Fitting a nanobody to a squalene cyclase N-terminal domain

A surface that mixes acidic, basic and greasy side chains poses a chemical problem: a binder must cover the nonpolar parts without stranding the charges beside them. Here that surface was a largely helical site on a squalene cyclase N-terminal domain-containing protein from a marine sediment metagenome. All structures and outcomes below were computed, and none came from an assay.

Target sequence: MKALLDLLTERQRQSGMWSADHDDGHTSQDWDRFIRCRLDEFYSDNPGGGTTPERRRRELMIHIAALALAALEADDRGGLAMRT

Starting nanobody sequence: QVQLQESGGGLVQAGGSLRLSCAASGRTSSIRGMGWFRQAPGKEREFVATISWRSGFTYYTDSVKGRFTISRDNAKNTVYLQMNSLKPDDTAVYYCAASSSWDFFFPGPEAYDYWGQGTQVTVSS

Co-folded model of the target and the binder:
């Protein structure tokens, strides 16, 4: 239950920064690039003060899951998310 | 805490080129990404391009792909937008923006914490 709530909260926050029309135009390669970018930023970053490694890792997982969910939602609307 | 100053705007004929610059000052160590937005009269501010401060990841809106190139100079805390093959539809005020969060690759303006004053780009036929 908590993981699903955290995921949906993050997905809603992200949807405020991307429109459905914008999401629908992204191909599978675009979604791969977004997820890869988030991973690269995580591993390139030095641990920040005021957070633990476990909290940083959980945040990463939530953000990646929300990006994957956005791709699935775009696919459900008939967008390009499953096209290469 | 972060101030952004754009330069390089102006009047150019269709097919021409311009290079915009945005210098960041203040507490620049917090910046994770920088980008450009533009706003034409009567329209909402729209995303143009973004670049990661650390990894160099770039992302462009579709209408500028292949024509615009975003780049950065770490030593100068400056981001550039090279605009080639300019069209009248590119006419707008261009705003530099910076994000201190992981959200810098999202095209929405809510992902950006700091904004410049804007520089006018006018493309005539």
């Amino acid at each position: 239950m908590k993981a699903l709530l955290d995921l949906l909260t993050e997905r809603q926050r992200q949807s405020g920064m991307w429109s459905a029309d914008h999401d629908d135009g992204h191909t599978s390669q675009d979604w791969d690039r977004f997820i890869r970018c988030r991973l690269d930023e995580f591993y390139s970053d030095n641990p920040g003060g005021g957070t633990t490694p476990e909290r940083r890792r959980r945040e990463l997982m939530i953000h990646i899951a929300a990006l994957a969910l956005a791709a699935l939602e775009a696919d459900d609307r008939g967008g390009l998310a499953m096209r290469t | 805490q972060v101030q952004l100053q754009e330069s390089g705007g102006g009047l150019v004929q269709a097919g021409g080129s311009l290079r915009l610059s945005c210098a960041a000052s203040g507490r620049t160590s917090s910046i994770r990404g920088m980008g450009w937005f533009r706003q034409a009269p009567g329209k909402e501010r729209e995303f143009v391009a973004t670049i990661s401060w650390r990894s160099g990841f770039t992302y462009y809106t579709d209408s500028v792909k292949g024509r615009f190139t975003i780049s950065r100079d770490n030593a100068k805390n400056t981001v550039y937008l090279q605009m080639n093959s300019l069209k009248p539809d590119d006419t707008a005020v261009y705003y530099c923006a910076a994000s201190s969060s992981w959200d810098f690759f999202f095209p929405g303006p809510e992902a950006y914490d700091y904004w410049g004053q804007g520089t006018q780009v006018t493309v005539s036929s």

Numbering ran sequentially along each chain, without an antibody scheme. Substitutions were all in the binder, within CDR1 (position 32), CDR2 (52 to 59) or CDR3 (102 to 108). Each variant was built on, and compared with, the best so far, called the working design.

G108W replaced a glycine whose backbone hydrogen-bonded to that of the target's Met17. The predicted verdict on binding was much worse. No reliable pose emerged, perhaps because so close a backbone approach left no room for an indole.

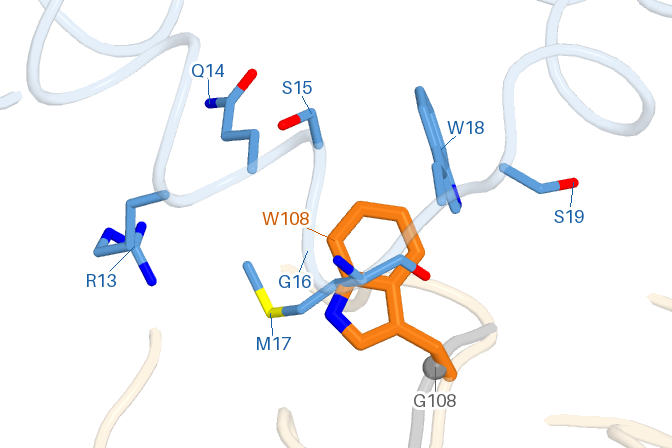
G108W laid onto the earlier pose near target Met17 and Trp18, with the old residue gray, the new orange and the target blue. The close-ups each come from a single predicted structure, whose polar contacts are dashed; the text follows the consensus of the predictions, so the two can differ.

R54Y and W102K came together. Arg54 had touched the target's Ser44 and paired with Asp45, while Trp102 had lain against Arg38 and His63. The pair presumably made a binder superior to the working design, and both were kept. Tyr54 rested on the target's Asp45, Asn46 and Pro47, and Lys102 formed a salt bridge with Glu10, despite nearby Arg13. The pose shifted, and the binder's Arg32 switched from target Asp45 to Glu41. Either substitution might have driven the gain.

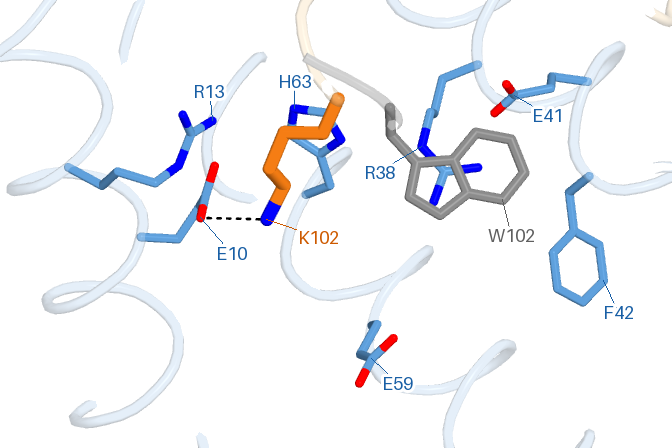
W102K near target Glu10, Arg13 and His63.

Y54R and S55L restored the arginine and enlarged a serine that touched the target's Asp40. The variant likely ranked far below the working design as a binder. It had no dependable pose, though leucine plausibly made a poor neighbor for a carboxylate.

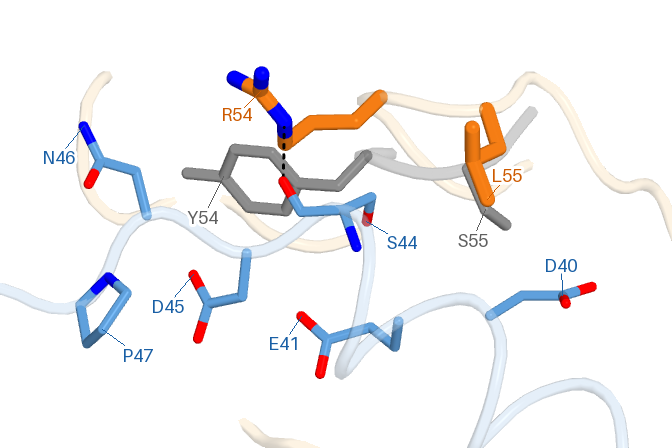
Y54R and S55L near target Asp40 and Asp45.

F106K replaced a ring lying against the target's Trp18 and Phe34. Computed binding was essentially unaltered, and the substitution was not kept. Lysine retained both contacts and paired with target Asp23, so its hydrocarbon stem and charged tip may have roughly compensated for the ring.

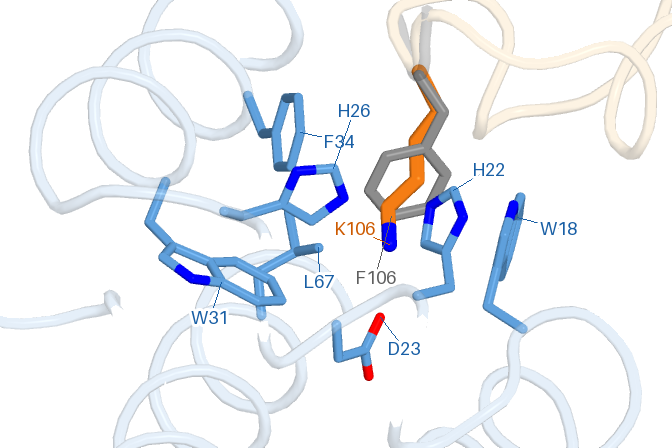
F106K near target Trp18, Asp23 and Phe34.

R32H and F104Y altered two partners of the target's Glu41, one held by a salt bridge and one by packing. The predicted verdict was much poorer binding. No pose was trustworthy; mostly neutral histidine probably could not replace the salt bridge, but the added hydroxyl may also have mattered.

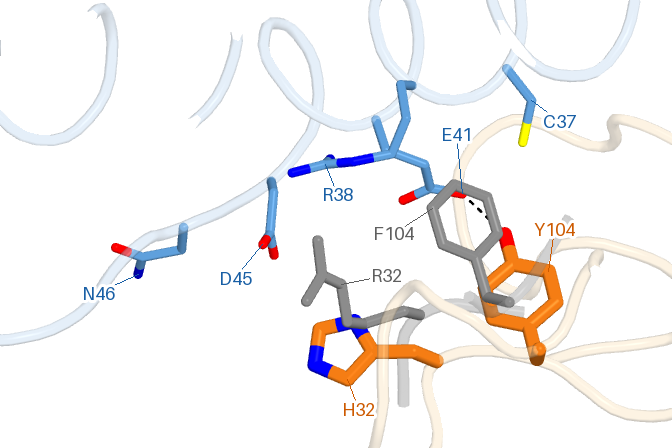
F104Y and R32H near target Arg38 and Glu41.

Y54R and F104Y changed the rings on the target's Asp45 to Pro47 loop and on Glu41. They presumably left the binder far inferior to the working design. Without a credible pose, their effects could not be separated.

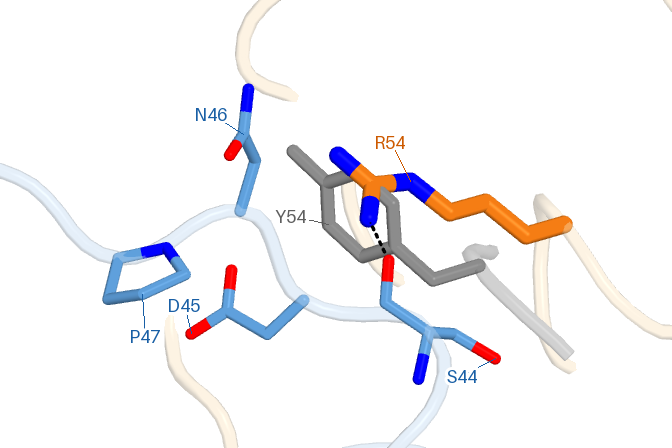
Y54R near target Ser44 to Pro47.

Y54F was paired with D103Q. Tyr54 had covered that loop, and Asp103 had formed a salt bridge with the target's Arg13 and a hydrogen bond with His63. This variant likely ranked well below the working design in binding. Phe54 only grazed the target, while Gln103 hydrogen-bonded to Glu10 and Gln14 but lost the salt bridge. Either loss could have been costly.

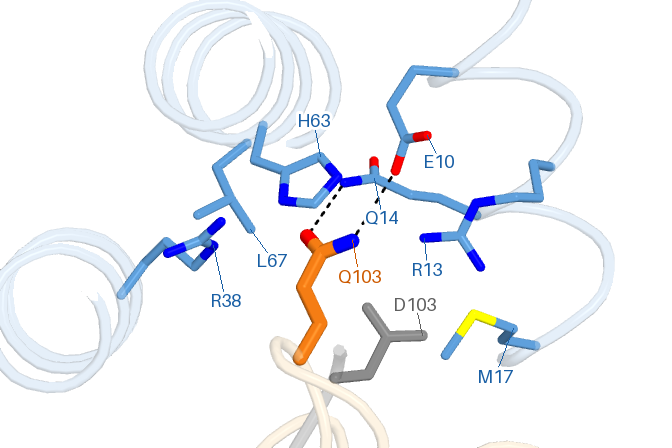
D103Q near target Glu10, Arg13 and Gln14.

Y54N and F104Y again altered the contacts with the target's loop and Glu41. Computed binding was far weaker, with no settled pose. Tyr104 had now appeared repeatedly in poor variants, which made it suspect, though it was never tried alone.

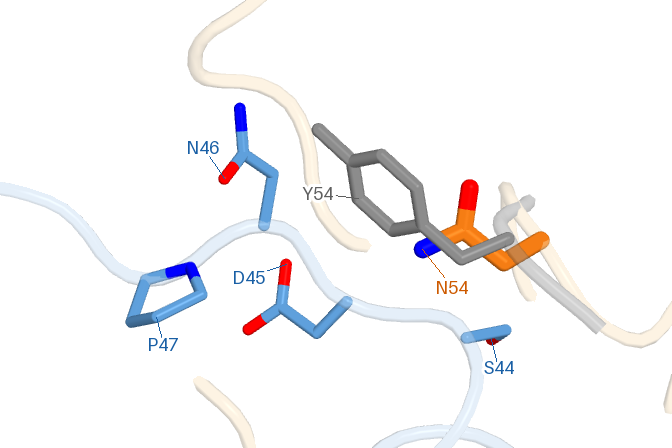
Y54N near target Ser44 to Pro47.

Y54T removed the ring from the target's loop, while F106Y added a hydroxyl to the ring on Trp18 and Phe34. The verdict was that predicted binding worsened. Thr54 hydrogen-bonded to target Ser44, and Tyr106 exchanged Phe34 for Leu67. One hydrogen bond may have been poor payment for the lost loop packing.

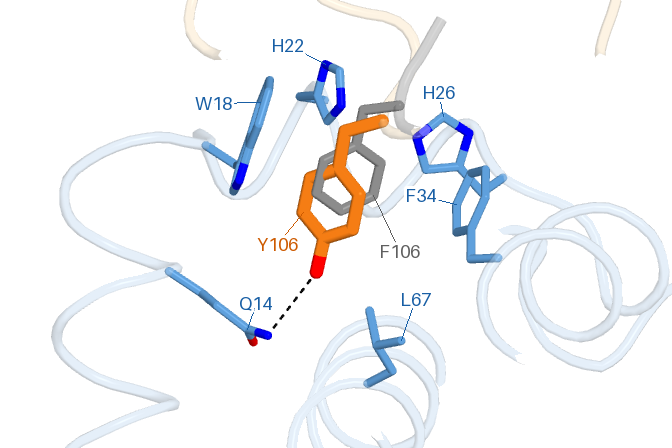
F106Y near target Trp18, Phe34 and Leu67.

F105L shrank a ring nestled among the target's Phe34, Cys37, Arg38, His63 and Leu67. It presumably made a far inferior binder. No convincing pose remained, suggesting that this hollow needed the breadth of a phenyl group.

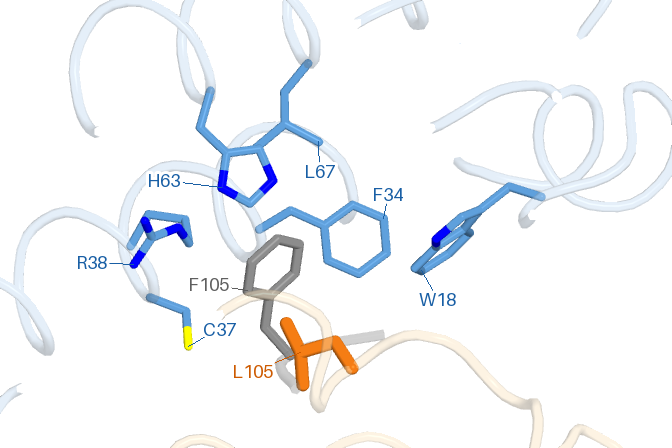
F105L near target Phe34, Cys37 and Leu67.

Y59F accompanied F106K. Tyr59 had touched the target's Arg33, and Phe106 its Trp18 and Phe34. The variant likely ranked above the working design as a binder, and both substitutions were carried forward. Phe59 spread across target Arg33, Phe34 and Cys37, while Lys106 paired with Asp23 and added Trp31 to its packing. Since F106K alone had been neutral, removing the hydroxyl probably supplied the gain by letting the ring settle, although that might have depended on the lysine.

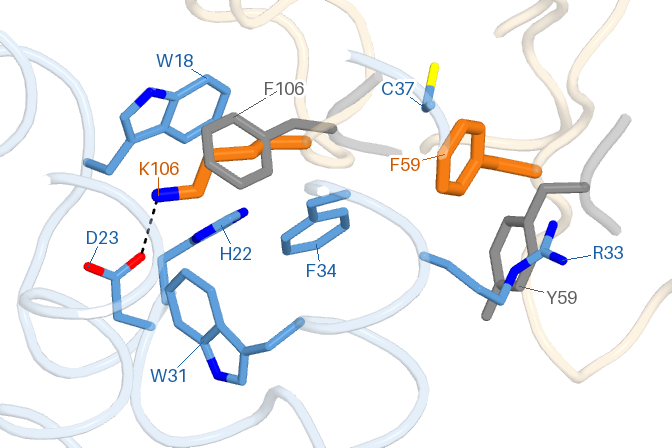
F106K and Y59F near target Asp23, Trp31, Arg33 and Phe34.

Y54W and F105L enlarged the ring now touching the target's Asn46 and shrank the one in the hollow. Computed binding was much weaker. Trp54 gained contacts, but Leu105 lost target Phe34, His63 and Leu67. Given the result of F105L alone, the underfilled hollow was the likelier cause.

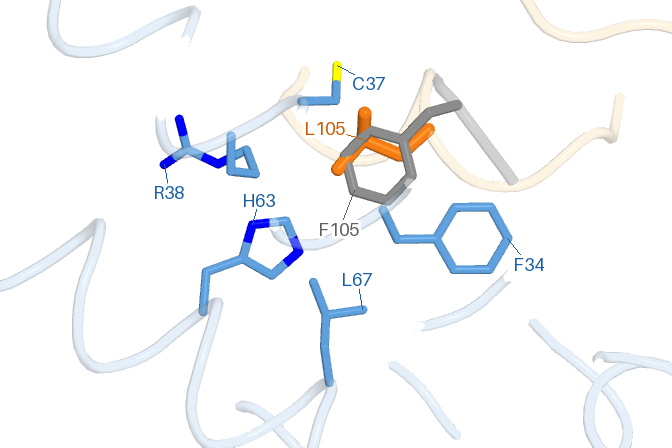
F105L near target Cys37, Arg38 and Leu67.

K106P replaced the lysine that lay along the target's aromatic residues and reached Asp23. The predicted verdict was a steep decline in binding. No reliable pose was found; proline lacked the reach of lysine or phenylalanine and may also have distorted CDR3.

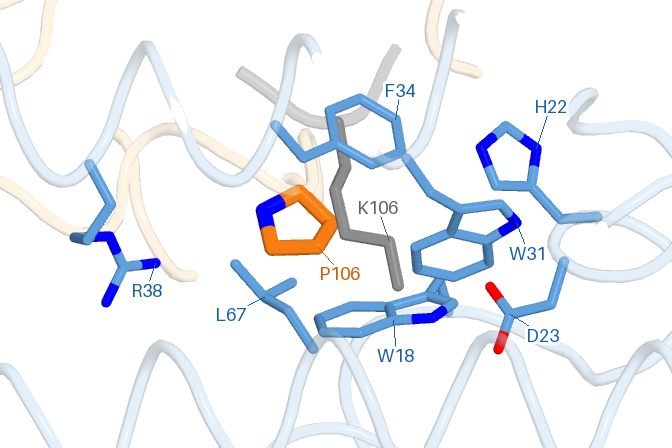
K106P near target Trp18, Asp23 and Trp31.

Y54T and K102I replaced the binder's contacts with target Asn46 and Glu10. Together they presumably made a binder much inferior to the working design. Thr54 hydrogen-bonded to target Glu41, and Ile102 lay against Arg38 and His63, as tryptophan once had. Losing the Glu10 salt bridge may have hurt, but Y54T confounded the comparison.

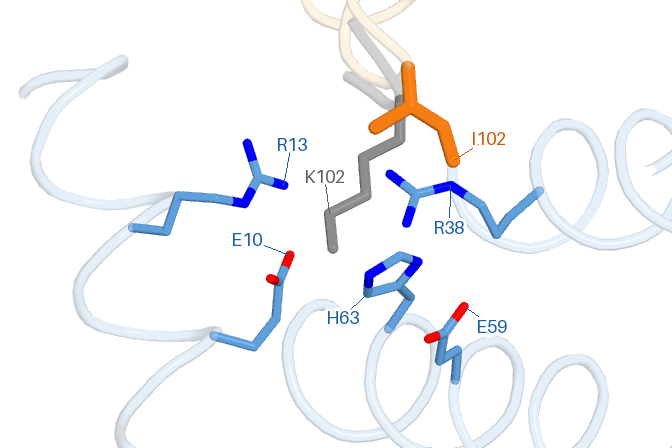
K102I near target Glu10, Arg38 and His63.

R32N removed the arginine paired with the target's Glu41 and close to Arg38. The variant likely ranked far lower as a binder. It gave no dependable pose, suggesting that the salt bridge outweighed any repulsion from Arg38.

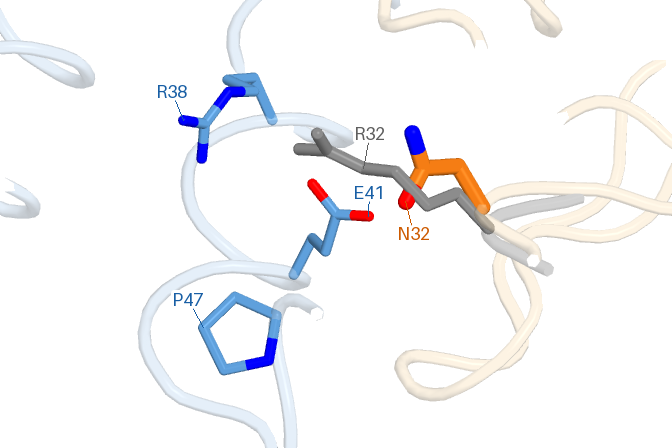
R32N laid onto the earlier pose near target Arg38 and Glu41.

R32P and Y54F changed the partners of the target's Glu41 and Asn46. Computed binding fell sharply. No pose could be trusted, consistent with a need for Arg32, although proline's rigidity or the lost hydroxyl could have contributed.

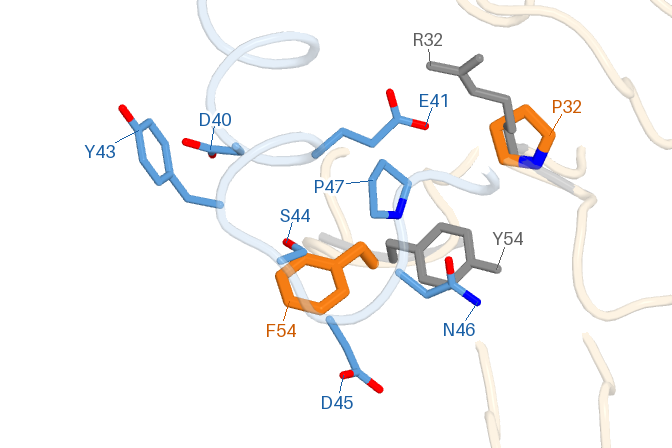
Y54F and R32P laid onto the earlier pose near target Glu41 and Asn46.

S52F enlarged a serine that just brushed the target's Cys37, while Y54L replaced the ring on Asn46. The predicted verdict was much worse binding. No credible pose emerged, and crowding at position 52 was one possible reason.

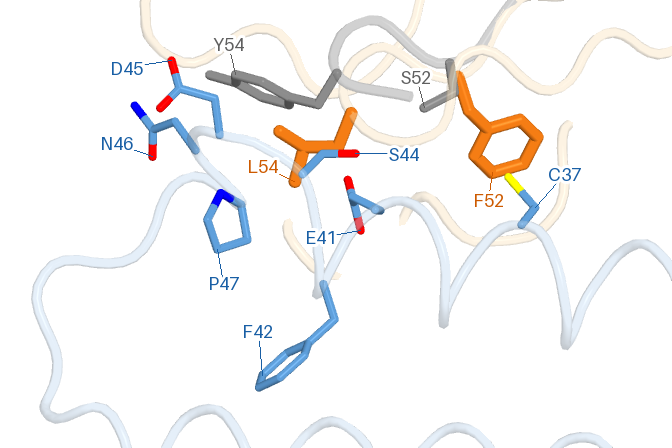
Y54L and S52F laid onto the earlier pose near target Cys37 and Asn46.

D103E lengthened the acid that paired with the target's Arg13 and touched Trp18 and His63. It presumably made the binder superior to the working design and was kept. Glu103 preserved the salt bridge and hydrogen-bonded to target Gln14, Trp18 and His63. The extra methylene probably brought more partners within reach, although Glu10 remained close.

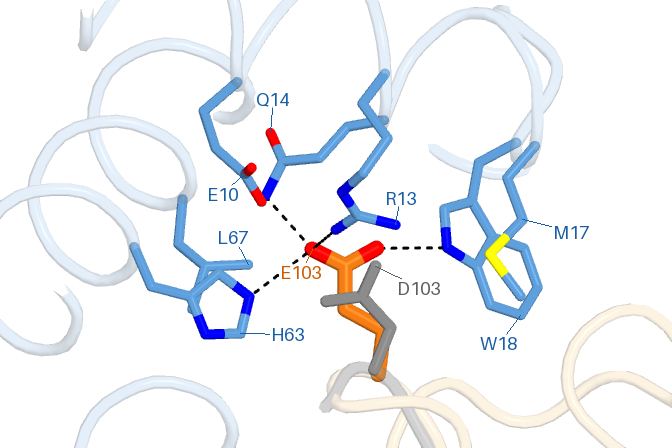
D103E near target Arg13, Gln14, Trp18 and His63.

F59L replaced the ring spanning the target's Arg33, Phe34 and Cys37. The variant likely ranked far below the working design in binding. Leu59 touched only Arg33, and the binder's Phe57 and Thr58 lost their hold on that residue. A flat ring apparently supported this whole stretch of CDR2.

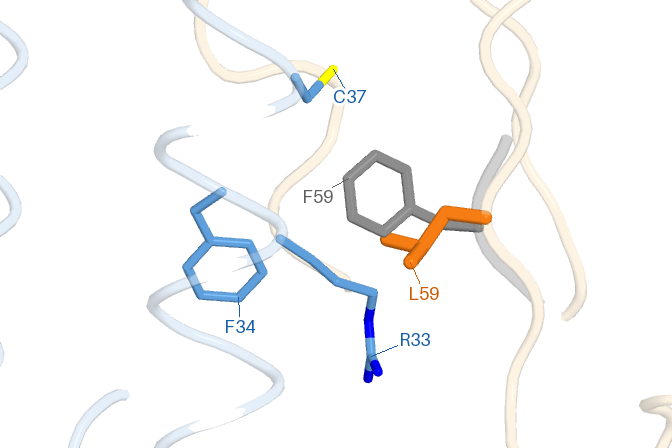
F59L near target Arg33, Phe34 and Cys37.

The best design overall carried R54Y, Y59F, W102K, D103E and F106K. It was predicted to bind far better than the start, with a confidently modelled interface.

Final sequence: QVQLQESGGGLVQAGGSLRLSCAASGRTSSIRGMGWFRQAPGKEREFVATISWYSGFTFYTDSVKGRFTISRDNAKNTVYLQMNSLKPDDTAVYYCAASSSKEFFKPGPEAYDYWGQGTQVTVSS

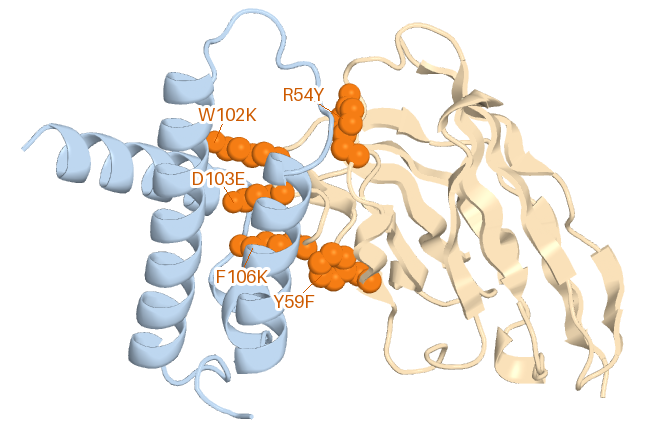
The final complex, with the target pale blue, the binder pale orange and side chains that differ from the start as orange spheres.

The predictions favored an aromatic core with matched charges around it. The binder's Phe59 and Phe105 covered the target's patch around Phe34 and Cys37, and leucine served poorly at either position. Binder Arg32 paired with target Glu41, and Glu103 met Arg13 with enough length to hydrogen-bond nearby. Position 106 accepted phenylalanine or lysine against the target's aromatics, with lysine also reaching Asp23. Binder Tyr54 on the target's loop and Lys102 beside Glu10 were favored too, though neither was tested alone.

The predictions argued against removing Arg32, placing proline at 106 or putting tryptophan in place of Gly108. Bulk at 52 or 55, tyrosine at 104 and glutamine at 103 also looked unfavorable, but were seen only alongside other substitutions.